Researcher: The target is large ribosomal subunit protein uL22, from Planctomycetota.

Target sequence: MSRFESKVRYHRGSPRKARLIADLVRGKSVDQALNLLTFSPKRAADNVRKALAAAIADAEQFEADVTKLVVSLSTVDEGPTMKRFQPKDRGRAHPIMKRSSHITIGVEERSAGRKRGSR

Starting minibinder: FSEEMVRFTERMLEKLLERLEELFEEYDESGGKGAEEILLRLLHTLLHFKIYALISQKEKYFEKYDYYKDKLIEKINEQGMTYEELKEKYYEQ

The predicted pose of the binder on its target:
Amino acid sequence: MSRFESKVRYHRGSPRKARLIADLVRGKSVDQALNLLTFSPKRAADNVRKALAAAIADAEQFEADVTKLVVSLSTVDEGPTMKRFQPKDRGRAHPIMKRSSHITIGVEERSAGRKRGSR
Amino acid sequence: FSEEMVRFTERMLEKLLERLEELFEEYDESGGKGAEEILLRLLHTLLHFKIYALISQKEKYFEKYDYYKDKLIEKINEQGMTYEELKEKYYEQ
Repeated sequence: MSRFESKVRYHRGSPRKARLIADLVRGKSVDQALNLLTFSPKRAADNVRKALAAAIADAEQFEADVTKLVVSLSTVDEGPTMKRFQPKDRGRAHPIMKRSSHITIGVEERSAGRKRGSR
Repeated sequence: FSEEMVRFTERMLEKLLERLEELFEEYDESGGKGAEEILLRLLHTLLHFKIYALISQKEKYFEKYDYYKDKLIEKINEQGMTYEELKEKYYEQ
């Protein structure tokens, strides 16, 4: 049983919102997860979908049966916070703090037992 | 998505469309003999297509998915089964 992982930087946006999306897809079959992400209006859903699609493609290249993959790993971690200095007319430079986060999606073929597909 | 990912996804979708047509032809030629096995292969191929159709987010592939799903349901019903019953058998294997 192989696990296929992908990481995408979610550079802009709240990690909390990304975690909500990550929690939603955890444990779902990949077709169910893709369907949920397709209908979600949140910006974070696009980044989760990209990570998921990359993991699926990796599994396809290793000849895994992608129709039986489940999302076994779905996490959001805070990445480094970077300082930037922006010069301003007639003033001192102001630091700008830029957040980053990392979205990690892992898929694996499901273990024994029945699996419900999407609609 | 990268250009490579888009091309990979579309290649998979076109390959799977050809496979769907081949399997529906095989089903029609079977005269009912071994039909469940062919239907299971059709279901596998349809689910595989759905995954890449969702990745593509292109309306034309959503429309093709709906068309082939409806066609598969008709063939499943000809054998006295429901779509859900065939899916249960698929995932039990």

Modeller: Every structure and outcome here comes from computation, and none from measurement.

Researcher: Does the binder bind the target better with K50M?

Modeller: No, it is predicted to be far worse. Binder K50, in helix 2, forms a salt bridge with target D31 and a hydrogen bond to target S118. Methionine offers similar length without the charged tip, and the variant has no reliable placement on the target. That suggests the tip matters.

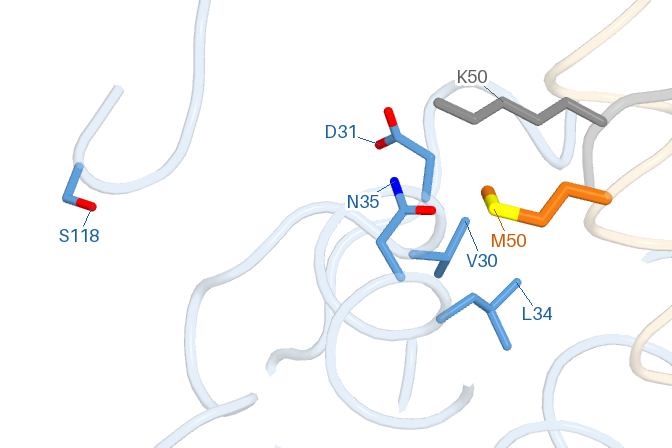
K50M near target D31 and S118, with the old side chain gray, the new one orange and target residues blue. These views use one predicted model apiece and draw its polar contacts as dashes; the description keeps to bonds found in a majority of the models.

Researcher: Up, down or flat: binding after S2M?

Modeller: Up, in the prediction. The serine in the binder's opening helix has no consistent partner, while methionine just reaches target K50. Binder F1 and I55 lose contacts with target R49, so the contacts alone hardly explain the gain. S2M enters the working design.

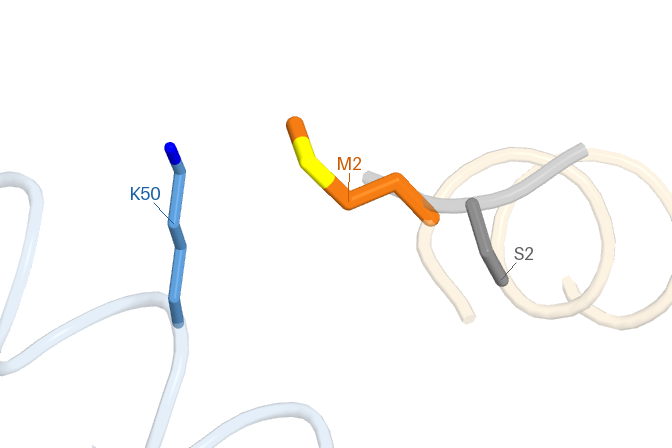
S2M beside target K50.

Researcher: What's the likely effect of F1Y, H44F and E92K?

Modeller: Likely a large loss in binding. Binder F1 rests on target A54, H44 grazes target D65 and T67, and E92 grazes target G113. The variant cannot be placed with confidence. Removing a polar ring near an aspartate could hurt, as could adding lysine near the target's basic tail, but the causes are inseparable.

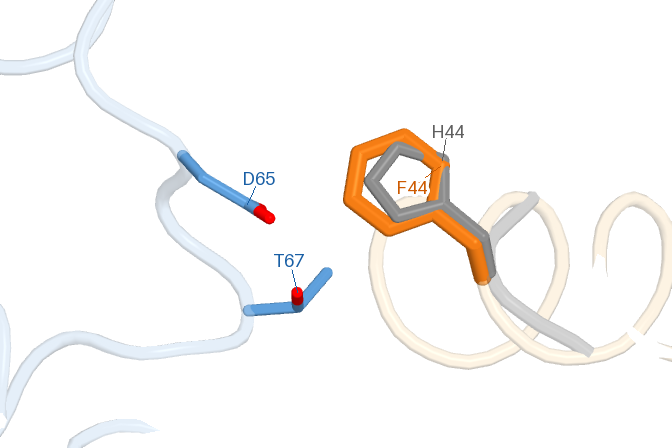
H44F laid onto the earlier design's pose, near target D65 and T67.

Researcher: Would swapping the working design for the L54F, Q57M and K69R variant improve it?

Modeller: No, a predicted setback. In binder helix 2, F54 keeps leucine's contacts with target L34 and T38 but trades N35 for F39. In the following loop, M57 lies against target T38 and R49 without glutamine's hydrogen bond to R49. Binder R69 drops lysine's bond to the backbone of target R119. The new greasy contacts may not repay those polar losses.

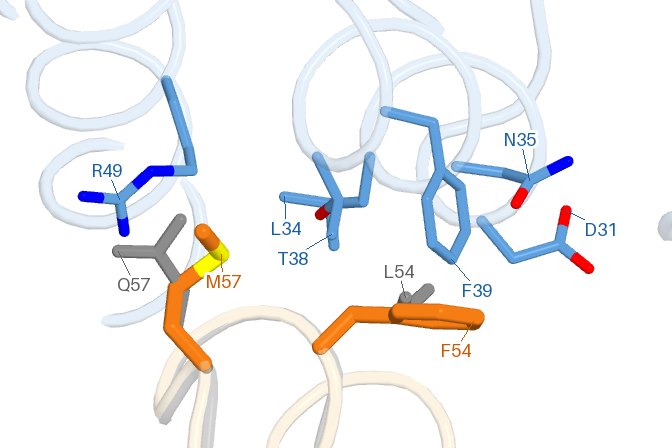
L54F and Q57M near target L34, N35, T38, F39 and R49.

Researcher: Is binding better with Y52F?

Modeller: No, it is computed to be about the same. Binder Y52, in helix 2, both leans on target E60 and hydrogen-bonds to it. Phenylalanine keeps the ring contact, so the hydroxyl seems dispensable, perhaps because binder H48 also bonds to E60. The working design retains tyrosine.

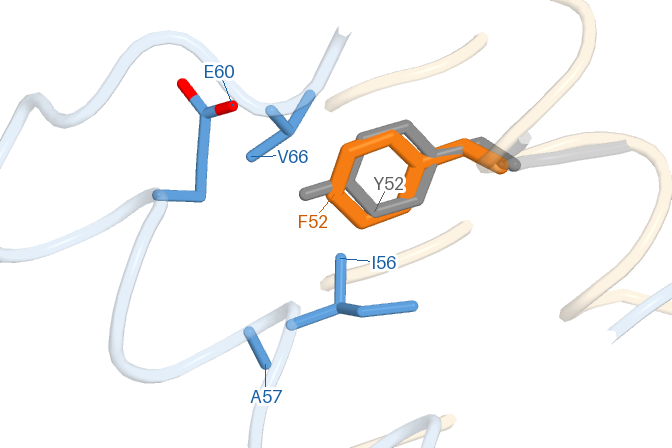
Y52F near target I56, A57, E60 and V66.

Researcher: Up, down or flat after K50R, Y52M and K87L?

Modeller: Sharply down, as modelled. Binder R50 keeps the salt bridge to target D31, but hydrogen-bonds to target N35 instead of S118. M52 only brushes target E60, and L87 retains just a trace of lysine's light contact with the target's tail. Binder Y91 also leaves target K115. A looser hold on the tail or the missing ring could be responsible; preserving the salt bridge is not enough.

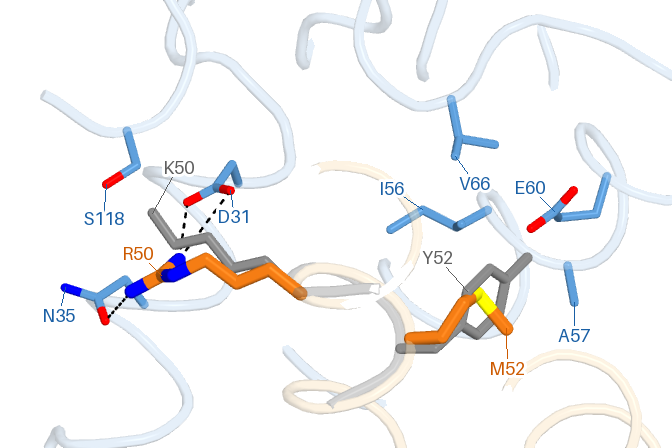
K50R and Y52M near target D31, N35, E60 and S118.

Researcher: What should we expect from Y91L?

Modeller: A large predicted loss in binding. Binder Y91, in helix 4, lies against target K68 and K115, and its backbone hydrogen-bonds to that of target G113. With leucine, no dependable complex emerges. A broad ring suits the long carbon stems of lysines, and a shorter, branched side chain probably cannot fill in.

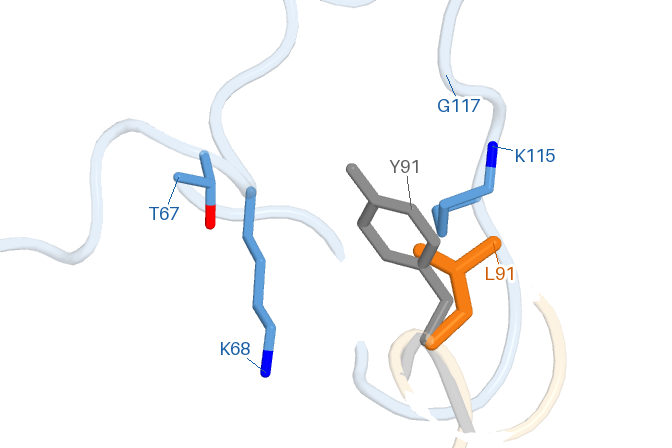
Y91L laid onto the earlier design's pose, near target K68 and K115.

Researcher: Would the Y83F variant improve on the working design?

Modeller: No, it is predicted to be a lateral change. Binder Y83 rests against target R119, the last residue of the tail. Phenylalanine lets that contact go, while binder H48 gains one with target T67. The R119 contact appears expendable, and the working design stays as it is.

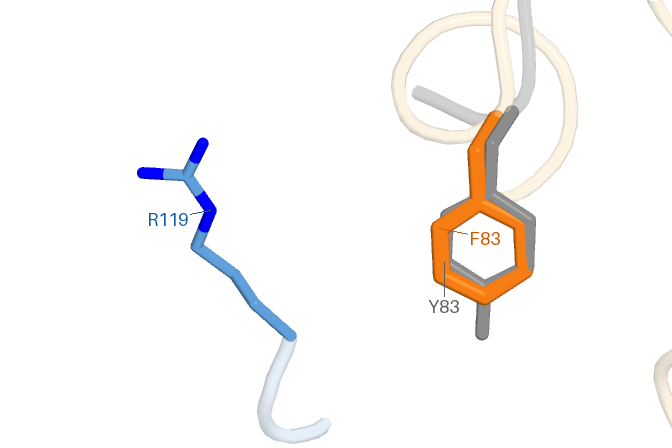
Y83F near target R119.

Researcher: Does the binder do better with H48E, E84R and Y91D?

Modeller: No, predicted binding is much worse, with no trustworthy pose. Binder H48 hydrogen-bonds to target E60 and touches V66, so glutamate there would set acid against acid. Aspartate at binder position 91 removes the ring, even though its charge might seem to suit the target's lysines. Binder E84 has no regular partner. The first two are the likelier culprits, though neither is isolated.

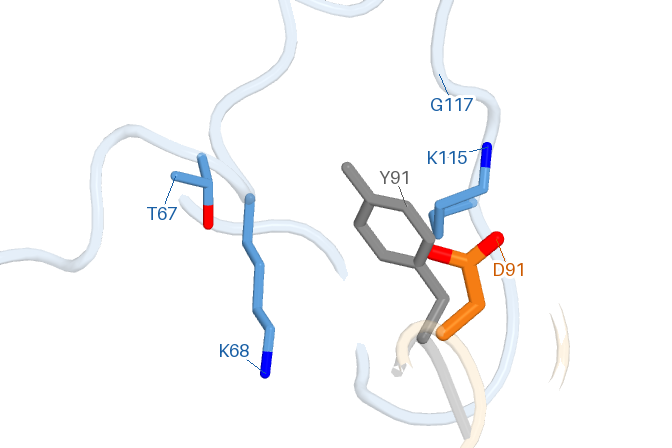
Y91D laid onto the earlier design's pose, near target K68 and K115.

Researcher: Which way does binding go after F1L, K50L and Y52W?

Modeller: Far down in the prediction, which settles on no convincing arrangement. Leucine at binder position 50 cannot pair with target D31 or bond to S118, echoing K50M, and that may suffice. Any effect of the smaller side chain by target A54 or the larger ring by target E60 is obscured.

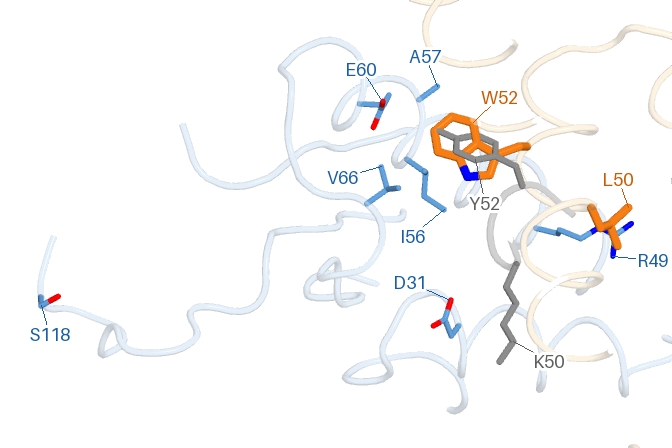
Y52W and K50L near target D31, E60 and S118.

Researcher: What's the likely effect of I51E, L54E and K69T?

Modeller: Likely a heavy loss in binding, and the pose becomes uncertain. Binder I51 nestles among target V30, I56, V66 and T67, a largely nonpolar patch where burying a charge should be costly. Binder L54 touches target L34, N35 and T38, and glutamate there would sit near target D31. Threonine is probably too short for binder K69's bond to target R119. Any of these could contribute.

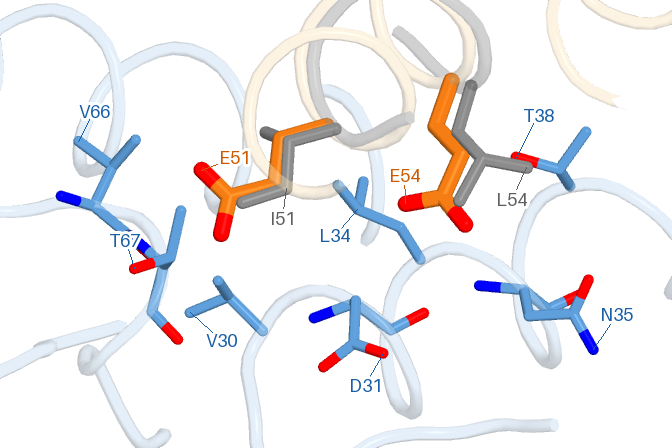
I51E and L54E laid onto the earlier design's pose, near target V30, D31, L34 and V66.

Researcher: Would switching to Q57F be an improvement?

Modeller: No, the computed result is a sideways move. Binder Q57 touches and hydrogen-bonds to target R49. Phenylalanine rests on target T38 instead, while binder I55 regains a backbone hydrogen bond to R49. These changes may offset each other. The working design keeps glutamine.

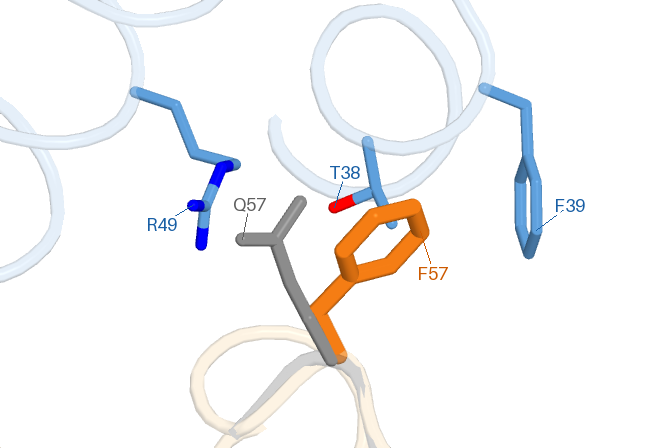
Q57F near target T38, F39 and R49.

Researcher: Is the target bound better with M5L, F49H and Y91F?

Modeller: No, far worse by prediction, and the binder finds no clear seat. Binder M5 covers target A54 and A57, while F49 has no lasting target contact and may support the binder's own fold. F91 retains a ring but lacks tyrosine's hydroxyl. The contacts don't reveal which substitution does the damage.

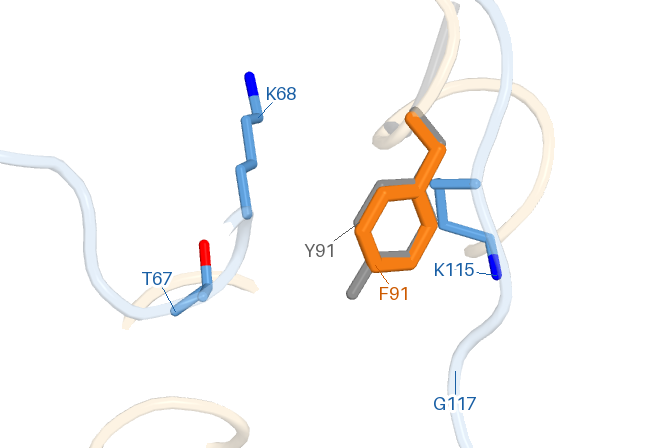
Y91F laid onto the earlier design's pose, near target K68 and K115.

Researcher: Up, down or flat with M12F, L47Q and Q93M?

Modeller: Steeply down, as computed. Binder F12 only skims target E60, where methionine sits snugly. Q47 still meets target T67, but with a polar side chain in place of leucine. M93 trades faint contact with target A112 and G113 for faint contact with K68. Binder F8 also loses target A57, and Y91 loses K115, suggesting a poorer fit at both ends.

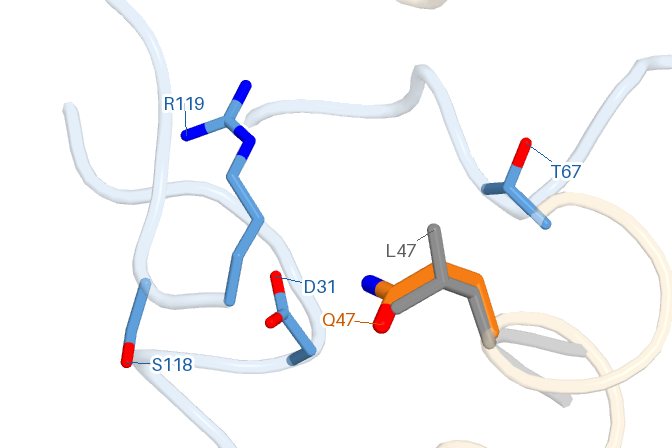
L47Q near target D31, T67, S118 and R119.

Researcher: What's the likely effect of Y52F, L54R and Y90H?

Modeller: Likely a gain in binding. Binder R54 keeps leucine's contact with target L34 and N35, gives up T38, and adds a salt bridge to D31 and a hydrogen bond to N35. Arginine's carbon stem and charged tip suit that mixed surface. H90 preserves tyrosine's bond to target T67 and contact with K68, adding a backbone hydrogen bond to K68. F52 still leans on target E60. Elsewhere, binder H44 now bonds to target D65, and Q93 to K68.

Y52F alone is neutral, so the other two probably drive the gain, in unknown shares. All three join the working design.

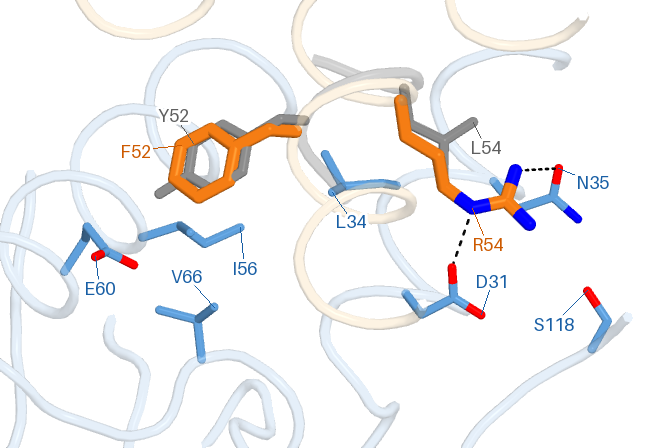
L54R and Y52F near target D31, L34, N35 and E60.

Researcher: Would the V6I, K87E and E92N variant improve our binder?

Modeller: No, a lateral change is predicted. Neither side chain at binder position 6 engages the target. Binder position 87 shifts its glancing contact from target G117 to R119, and position 92 from A112 and G113 to R114. These positions seem peripheral, and none of the substitutions is kept.

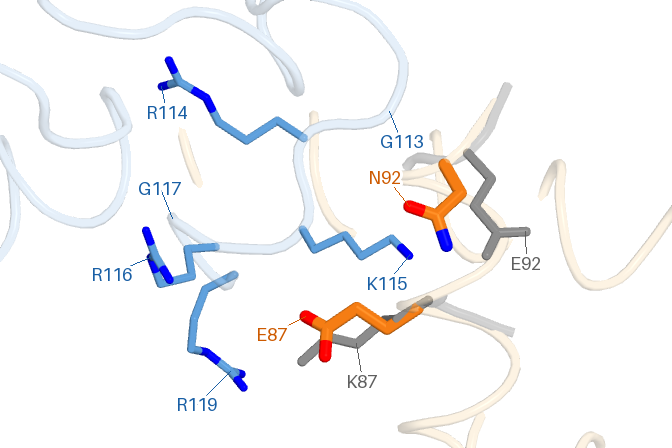
K87E and E92N along the target's tail, including G113, R114, G117 and R119.

Researcher: Does the binder bind better with H44L?

Modeller: No, it is expected to be far worse. Binder H44, in helix 2, hydrogen-bonds to target D65 in the working design. Leucine cannot, and the variant has no well-defined pose. This site appears to need a polar partner, which also fits the earlier design containing H44F.

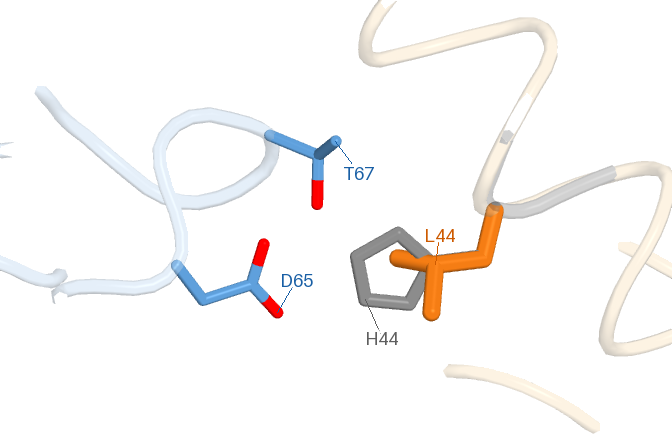
H44L laid onto the earlier design's pose, near target D65 and T67.

Researcher: Up, down or flat after F1Y, F8W and Y91F?

Modeller: A long way down, in the prediction. Binder F8 lies across target A57, E60 and Q61, whereas tryptophan holds none of them, perhaps because it is too bulky. Y1 loses a faint contact with target A54. F91 moves from target G113, K115 and R116 to K68 and R110. Binder H44 and K50 also lose their bonds to target D65 and S118. The disruption is widespread and can't be pinned on one substitution.

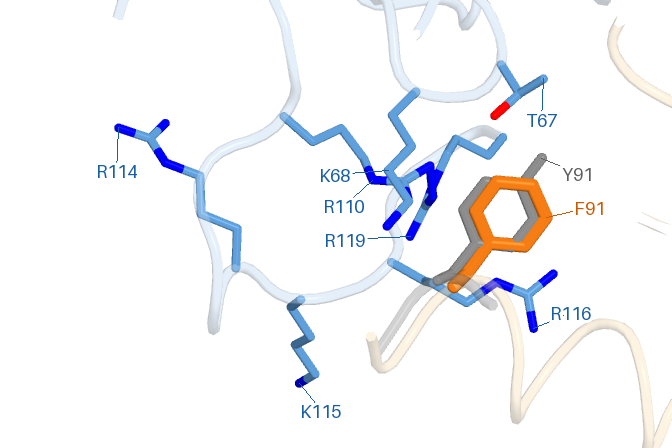
Y91F near target K68, R110, K115 and R116.

Researcher: Which design comes out best overall?

Modeller: The one carrying S2M, Y52F, L54R and Y90H, which is predicted to bind better than the start, with a confidently modelled interface.

Final sequence: FMEEMVRFTERMLEKLLERLEELFEEYDESGGKGAEEILLRLLHTLLHFKIFARISQKEKYFEKYDYYKDKLIEKINEQGMTYEELKEKHYEQ

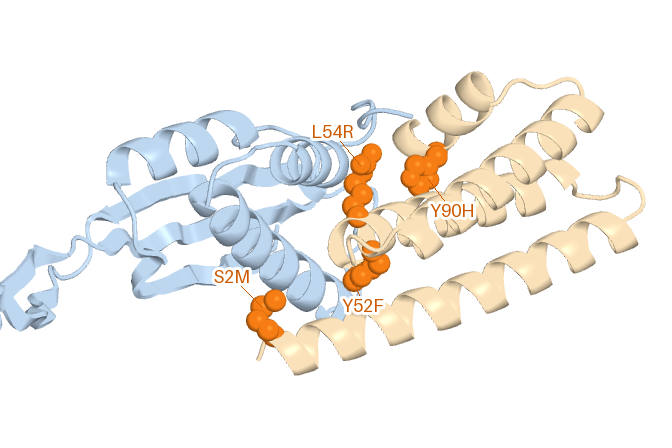
The final complex, with the target pale blue, the binder pale orange and side chains that differ from the start as orange spheres.

Researcher: What does this target want from a binder?

Modeller: The predictions favor a nonpolar center flanked by polar partners. Binder I51 and I55 cover target V30, L34, A53, I56 and V66, with L47 against T67. Target D31 is best served by lysine at binder position 50, which also reaches the backbone of target S118, apparently helped by arginine at 54. Histidines at binder positions 44 and 48 supply hydrogen bonds to target D65 and E60, and position 52 accepts phenylalanine or tyrosine.

Along the target helix from K50 to Q61, the favored binder side chains are M2, M5, F8 and M12. At the other end, binder H90 engages target T67 and K68, and Y91 holds the basic tail. Binder positions 57 and 83 tolerate phenylalanine.

The clearest things to avoid are nonpolar replacements for binder H44 or K50 and loss of the ring at 91. On weaker evidence, from combined substitutions, the predictions also disfavor acids at binder positions 48, 51 and 54, bulkier rings at 8 and 12, and even phenylalanine at 91.